# Designing an antibody Fv against a carrier domain-containing protein

The target is a carrier domain-containing protein from Orrella dioscoreae, possibly a single domain of it: MIRSDLSASQVQQEVRALFAQMLGLPPEHINETEPLSDYGINSVDMIDAAVKLEARFGIQFDPQTLRDLSCRGFADSIRAAGVGA

The starting Fv, with its heavy chain (HC) and light chain (LC) each numbered sequentially, is: VH: DVQLQESGPSLVKPSQTLSLTCSVTGDSGSGNVLSWIRKFPGNRLEYMGFVLLSGRAYYNPSLKSRISITRDTSKNQYYLDLNSVTTEDTATYYCANASKNYWGQGTLVTVSA VL: DIVLTQSPATLSVTPGNSVSLSCRASQSVGNFLHWYQQKSHESPRLLIKYTNQLMSGIPSRFSGSGSGTDFTLSINSVETEDFGMYFCQQLYSSPMTFGGGTKLEIK

Backbone model:
């Protein structure tokens, strides 16, 4: 099962890589806890990223509980939602 | 429909500061990370650095003691300052949001006595 | 710094023929490799991002492949508008670096 084979570290790496690719930057420049809006990622592209992460991990984000729009926030939500995927 | 345009001097004397402005018009969309990239005679490209929307910047270590990249959000302008230039800094300078394939036209800066 | 070595330096081709341009990295860059085209007196144009993702508006005769350290840009049936310089760029580690370029010219 894809979700059961992933570590928390692998989820974090994939989330960070997605946003690094969106920005055209090396992953090392994406701070895990900074709001992604500080990098200029707008709400439309944030939604696009969320849809991609849902498809990748087989989950659904809950907009009411996904408030931390940082790499860590997305990764934490993916971890928490692994049961509801 | 995004336009980037570099402006500034085309000739700078050695030991002076090269100062360029990148003016951005139109809706650049998400991921507005502005980079400065230069092309030397002989077709060698060098990534100089970038500035984030927050104002935080990263500089190529080869330039870090001489370079500053800043922004003015109210004017949607970005600035490159390169101190203590030598003839080896002669290049065409580009501002870019390269991940979105938005590039300025480029401006040739010659460093000459 | 990660060094990108492009070969050949110059590639002469008759329009209609297919070509491959090589980019080799001094250490793994995963799939974090872009290909640009630059014609005389123009700004670079991003053709392919992240190894194999063709940018919107770029003809399908362009494609990219590879991983890690060895990457290829392929142009199927070269057209006269394709002549110019081609650069690879790695985005895996800072400082981001470019290859030395391959000049594609008419034979």
């Amino acid at each position: 099962m894809i979700r059961s084979d992933l570590s928390a570290s692998q989820v974090q790496q994939e989330v960070r890589a997605l946003f690094a690719q969106m920005l055209g930057l090396p992953p090392e420049h994406i701070n895990e806890t900074e709001p992604l809006s500080d990098y200029g990622i707008n709400s439309v592209d944030m939604i696009d990223a969320a849809v991609k992460l849902e498809a990748r991990f087989g989950i659904q984000f809950d907009p009411q509980t996904l408030r931390d729009l940082s790499c860590r926030g997305f990764a934490d939500s993916i971890r928490a939602a692994g049961v509801g995927a | 429909d995004v336009q980037l345009q570099e402006s500034g001097p085309s000739l700078v004397k050695p030991s002076q500061t090269l100062s360029l402005t990148c003016s951005v018009t139109g809706d650049s969309g998400s991921g507005n990370v502005l980079s400065w990239i230069r092309k030397f005679p002989g077709n060698r490209l060098e990534y100089m650095g970038f500035v984030l929307l927050s104002g935080r910047a990263y500089y190529n270590p080869s330039l870090k003691s001489r370079i500053s990249i800043t922004r003015d959000t109210s004017k949607n302008q970005y600035y490159l300052d390169l101190n203590s230039v030598t003839t080896e800094d002669t290049a065409t300078y580009y501002c870019a949001n390269a991940s979105k394939n938005y590039w300025g036209q480029g401006t040739l800066v010659t460093v000459s006595a | 710094d990660i060094v990108l070595t492009q070969s050949p330096a110059t590639l002469s081709v008759t329009p209609g023929n297919s070509v491959s341009l090589s980019c080799r990295a001094s250490q793994s860059v995963g799939n974090f490799l872009h290909w640009y085209q630059q014609k005389s007196h123009e700004s670079p144009r991003l053709l392919i991002k992240y190894t194999n993702q063709l940018m919107s508006g770029i003809p399908s005769r362009f494609s990219g492949s590879g991983s890690g350290t060895d990457f290829t840009l392929s142009i199927n049936s070269v057209e006269t508008e394709d002549f110019g310089m081609y650069f690879c760029q790695q985005l895996y580690s800072s400082p981001m670096t470019f290859g030395g370029g391959t000049k594609l010219e008419i034979k």

All structures and changes in binding described here are computed predictions, not laboratory measurements.

## HC L to N at position 53

What happens when a polar amide replaces this CDR-H2 leucine? Predicted binding is essentially unchanged. HC L53 rests against target G40, while asparagine reaches both G40 and Y39. Nearby, HC R56 loses its hydrogen bond to target Y39, so the gain and loss may offset each other. The starting design remains the running best.

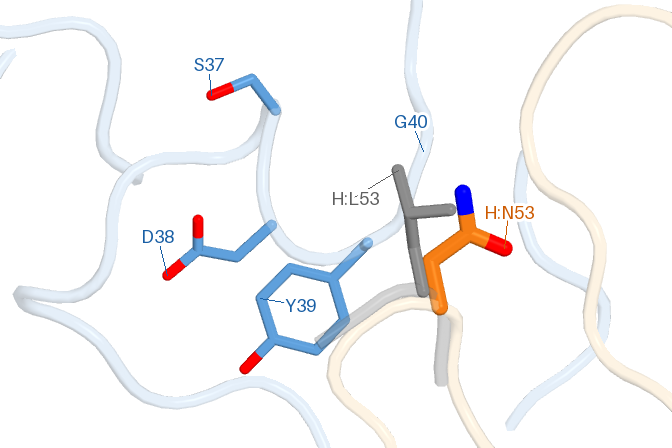
HC L to N at position 53, with the old side chain gray, the new one orange, and target S37, D38, Y39 and G40 blue. Only one of the repeated predictions is pictured each time, with dashes for its possible hydrogen bonds; the text follows the consensus of the predictions, so the two can differ.

## HC S to R at position 30

How does a long, positive arginine fare in place of this CDR-H1 serine? Predicted affinity stays about level, and serine is retained. HC S30 hydrogen-bonds to target D45 and the backbone of G40 and N42, and fits against I41, N42 and D45. Arginine only grazes this patch and forms no salt bridge with target D45. The contacts do not explain why the loss costs so little.

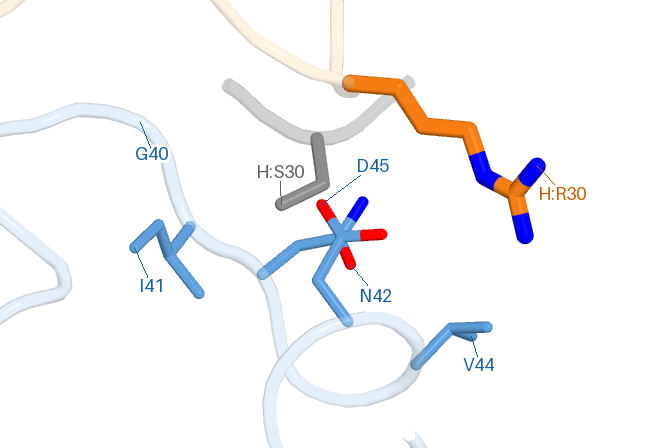
HC S to R at position 30, beside target G40, I41, N42, V44 and D45.

## HC V to L at position 33

What does one more carbon do at this CDR-H1 site? Predicted binding is reduced, so valine stays. HC V33 touches target L23 and L25, but leucine keeps only L25. HC S30 also loses its hold on target D45, and HC G31 its backbone hydrogen bond with target G40.

New hydrogen bonds from HC L53 and R56 to the backbone of target D38 and H29, respectively, do not compensate. The longer side chain may shift how the target sits against the loops.

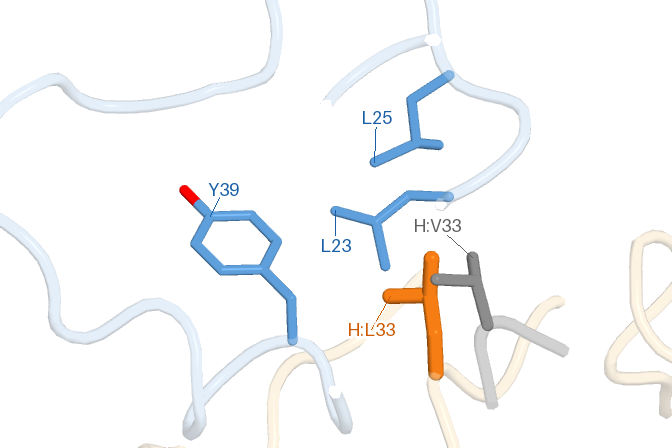
HC V to L at position 33, with target L23, L25 and Y39.

## HC Y to L at position 58

Can leucine stand in for this CDR-H2 tyrosine? Predicted affinity falls sharply, and the mutation is dropped. HC Y58 lies against target H29, whereas the leucine design cannot be placed reliably on the target, leaving its contacts unknown. A flat aromatic ring plausibly suits the histidine better than a shorter, branched side chain does.

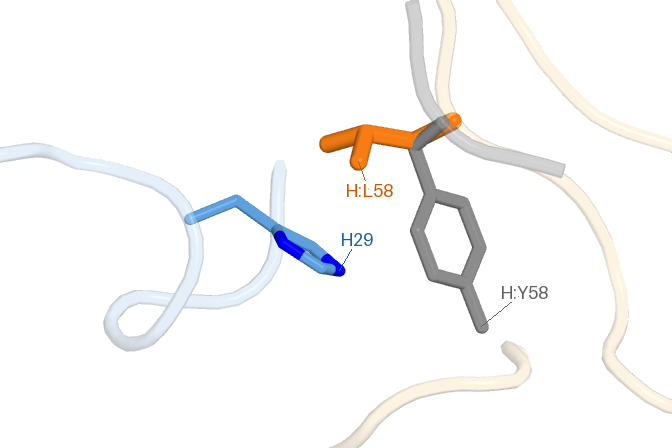
HC Y to L at position 58, next to target H29.

## LC Y to W at position 92

What follows from a larger aromatic ring in CDR-L3? Predicted binding is improved, and this design becomes the running best. LC Y92 only skims target P26, P27 and E28, while tryptophan settles against P27. Proline rings pair well with aromatic faces, and the broader indole probably covers a surface that tyrosine hardly reaches.

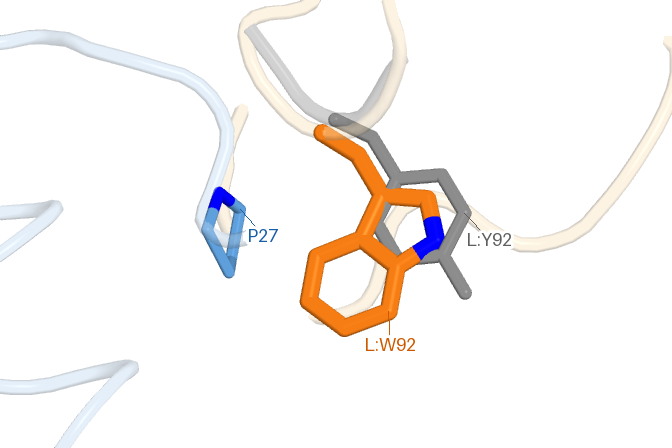
LC Y to W at position 92, alongside target P27.

## HC F to L at position 50

With LC W92 carried forward, how does leucine compare with this CDR-H2 phenylalanine? It brings a large fall in predicted affinity, so phenylalanine stays. HC F50 spans target L25 and H29, but leucine meets only L25. HC V33 also loses target L23, although HC Y58 gains a hydrogen bond to the backbone of target H29. Hydrophobicity alone seems insufficient without the ring's reach.

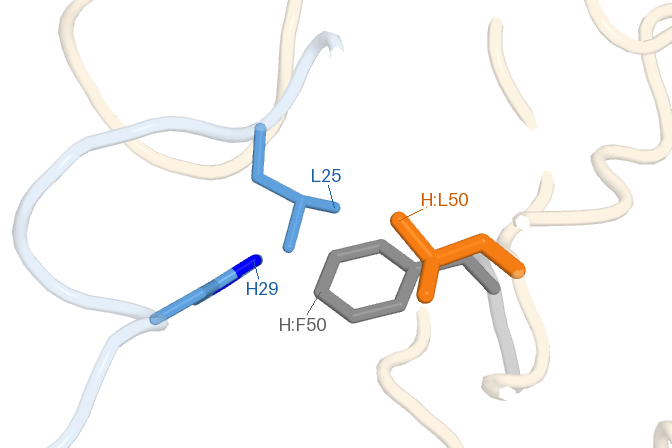
HC F to L at position 50, with target L25 and H29.

## LC S to P at position 94

How does CDR-L3 respond to a rigid proline here? Predicted binding is greatly reduced, and the design is set aside. In the running best, LC S94 hydrogen-bonds to target H29 and, through its own backbone, to E28. Proline touches target P26, E28 and H29 but makes neither bond, and LC N31 loses its hydrogen bond to target Q21. Proline has no hydroxyl or backbone NH, and its nonpolar contact apparently cannot replace them.

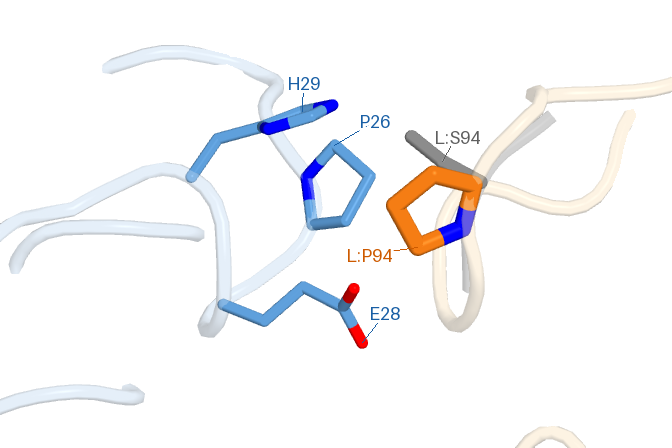
LC S to P at position 94, near target P26, E28 and H29.

## HC L to F at position 53

Does an aromatic ring behave differently from the earlier asparagine at this CDR-H2 site? Predicted affinity again holds about steady, and leucine remains. Phenylalanine keeps leucine's contact with target G40 and adds Y39, just as asparagine does. Similar outcomes for aliphatic, polar and aromatic residues suggest a permissive position.

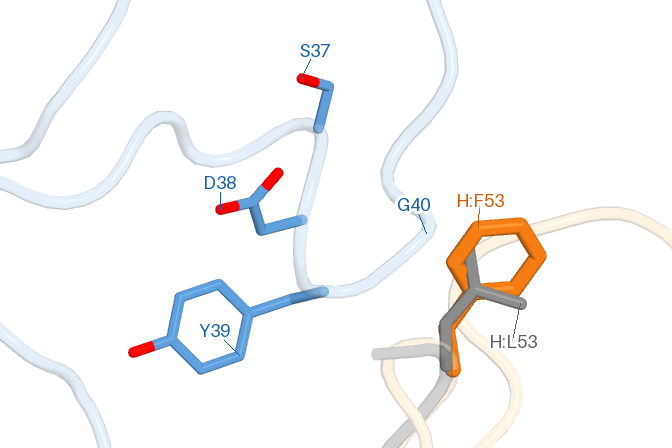
HC L to F at position 53, beside target S37, D38, Y39 and G40.

## HC S to A at position 54

What is the effect of removing this CDR-H2 hydroxyl? The mutation leaves predicted binding about the same and is not adopted. In the running best, HC S54 makes only glancing contact with target D38. Alanine sits against that residue and forms a backbone-to-backbone hydrogen bond with it. Serine makes the same bond in the starting design, so alanine probably offers little that is new.

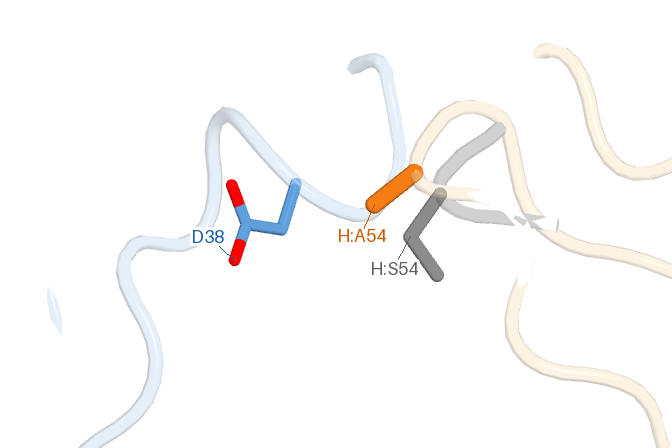
HC S to A at position 54, next to target D38.

## HC R to K at position 56

Are the two positive residues interchangeable at this CDR-H2 site? Predicted affinity hardly moves, and arginine stays. HC R56 forms a salt bridge with target E34 and a hydrogen bond to Y39, while lysine merely brushes E34. These polar links may contribute little overall, as often happens when water competes for the same groups.

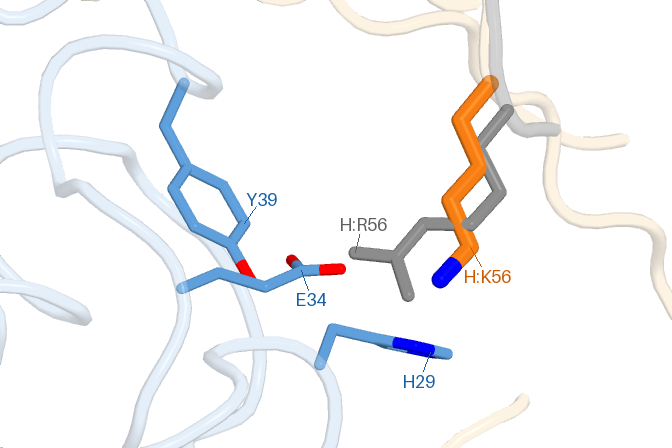
HC R to K at position 56, with target H29, E34 and Y39.

## LC M to E at position 96

What if a negative side chain of similar length replaces this CDR-L3 methionine? Predicted affinity falls steeply, so methionine is kept. LC M96 lies against target P26, and the glutamate design yields no trustworthy arrangement of the complex. A likely cause is the cost of stripping water from a carboxylate beside a nonpolar proline.

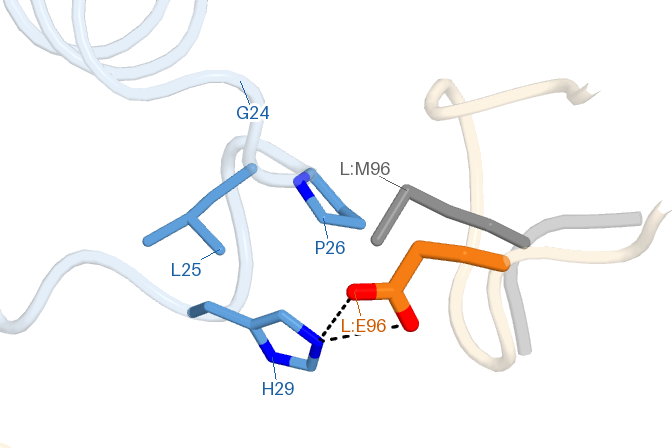
LC M to E at position 96, near target G24, L25, P26 and H29.

## LC F to W at position 32

How does tryptophan compare with phenylalanine in CDR-L1? Predicted affinity rises, making the design with LC W32 and W92 the running best. Both the old and new rings contact target A17, A20, Q21 and P27, so new partners do not explain the gain. The indole may cover the same surface more fully, with the small alanines leaving room for its bulk.

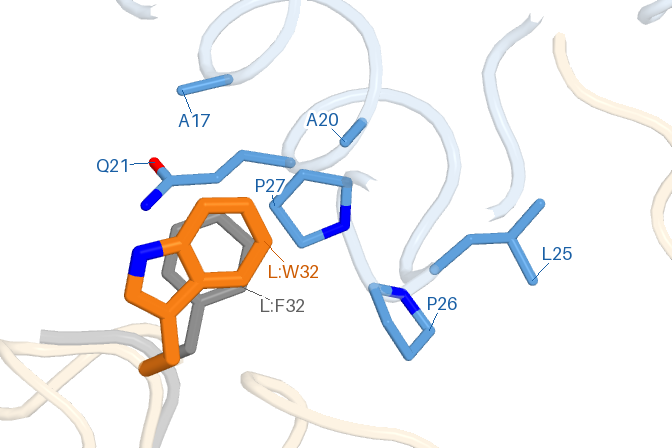
LC F to W at position 32, with target residues including A17, A20, Q21 and P27.

## LC Y to W at position 50

What does tryptophan do in place of this CDR-L2 tyrosine? Predicted binding is effectively unchanged, and tyrosine remains. LC Y50 leans on target Q21 and hydrogen-bonds to its backbone. Tryptophan preserves the contact without the bond, which suggests that an aromatic face matters more here than the hydroxyl.

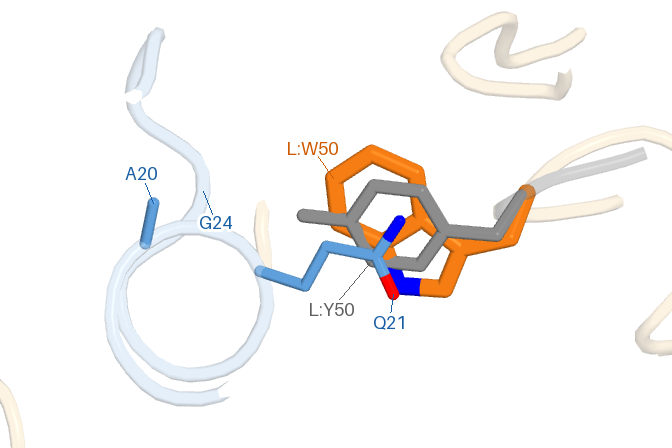
LC Y to W at position 50, beside target A20, Q21 and G24.

## LC Y to K at position 50

And what about lysine at the same site? Predicted binding is strongly reduced, and the mutation is discarded. Like tryptophan, lysine touches target Q21 and lacks tyrosine's hydrogen bond, so that bond alone cannot account for the result. More likely, a flexible, charged chain is a poor substitute for a broad, neutral ring.

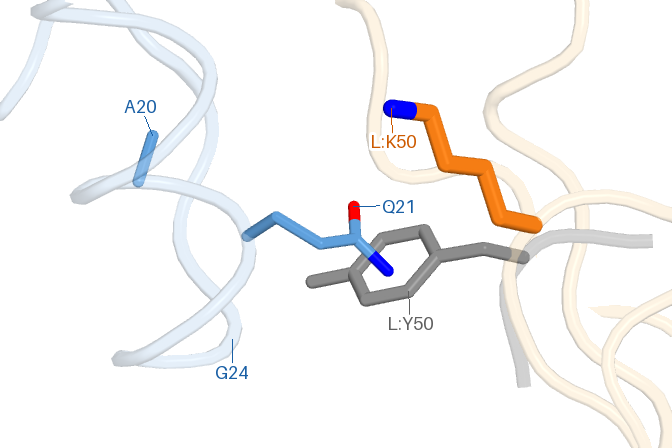
LC Y to K at position 50, beside target A20, Q21 and G24.

## HC S to N at position 99

What comes of a longer polar residue in CDR-H3? There is no appreciable change in predicted affinity, so serine stays. HC S99 scarcely reaches target L23 and G24. Asparagine meets both and hydrogen-bonds to the backbone of target M22. The new bond may only repay the cost of taking the amide out of water.

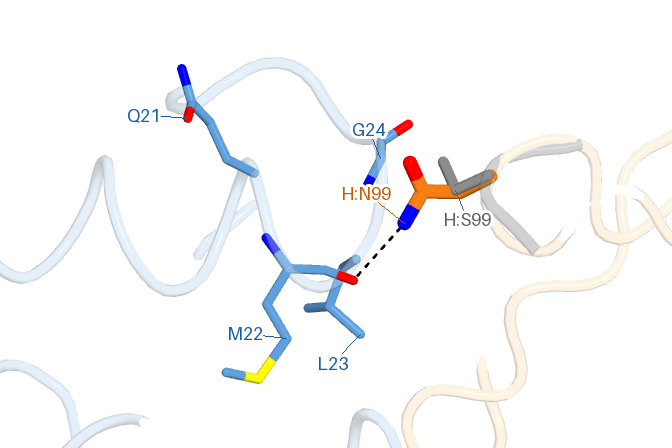
HC S to N at position 99, with target Q21, M22, L23 and G24.

## HC S to D at position 54

How does a negative charge fare at this CDR-H2 site? Predicted binding is about unchanged, and serine is retained. In the current running best, HC S54 rests against target D38 and shares a backbone hydrogen bond with it. Aspartate instead puts like charges close together, and HC R56 loses its hydrogen bonds to target Y39 and the H29 backbone. These unfavorable-looking contacts do not explain the outcome, though alanine's result also points to a tolerant site.

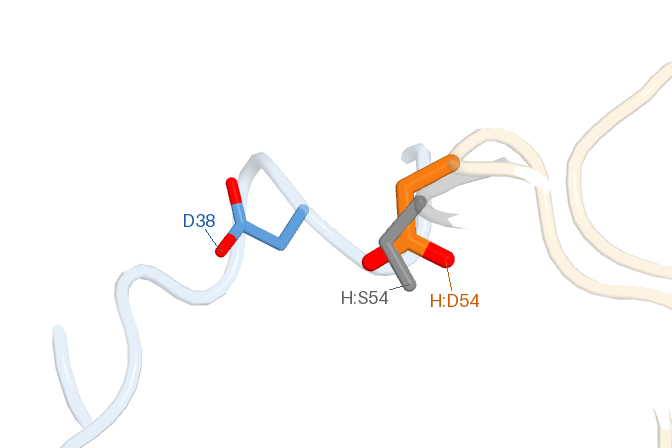
HC S to D at position 54, next to target D38.

## HC N to A at position 32

Does trimming this CDR-H1 asparagine matter? Predicted affinity remains much the same, and the mutation is not carried forward. HC N32 lightly touches target Y39, and alanine is similarly marginal against Y39 and G40. Elsewhere, HC K100 gains a salt bridge with target D45, without evident benefit. Position 32 of the HC seems peripheral to the interface.

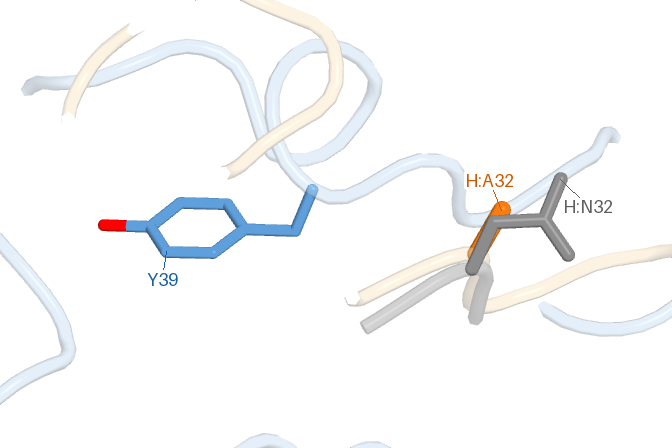
HC N to A at position 32, near target Y39.

## The final design and what the target wants

The best design overall combines LC Y to W at position 92 with LC F to W at position 32, and its predicted binding is greatly improved over the start.

Its sequence is: VH: DVQLQESGPSLVKPSQTLSLTCSVTGDSGSGNVLSWIRKFPGNRLEYMGFVLLSGRAYYNPSLKSRISITRDTSKNQYYLDLNSVTTEDTATYYCANASKNYWGQGTLVTVSA VL: DIVLTQSPATLSVTPGNSVSLSCRASQSVGNWLHWYQQKSHESPRLLIKYTNQLMSGIPSRFSGSGSGTDFTLSINSVETEDFGMYFCQQLWSSPMTFGGGTKLEIK

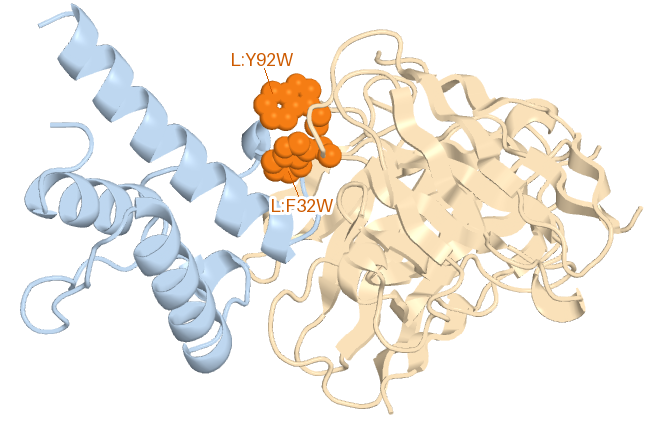
The final complex, with the target pale blue, the binder pale orange and the side chains that differ from the start as orange spheres.

The predictions favor broad aromatic surfaces around target P27. Tryptophan suits both LC position 92, against the proline itself, and LC position 32, which also covers target A17, A20 and Q21. LC position 50 appears to need a ring against target Q21, with tyrosine and tryptophan serving about equally.

Along target L23 to H29, the predictions favor keeping compact HC V33 against L23 and L25, aromatic HC F50 and Y58 around H29, nonpolar LC M96 against P26, and hydrogen-bonding LC S94 beside E28 and H29. They argue against leucine at HC positions 33, 50 or 58, lysine at LC position 50, proline at LC position 94 and glutamate at LC position 96.

HC positions 30, 32, 53, 54 and 56, which mostly face target E34 to D45, tolerate the mutations tried, as does HC position 99. Adding or removing polar contacts there makes little difference to predicted affinity, which depends more on ring size and close fit along target A17 to H29.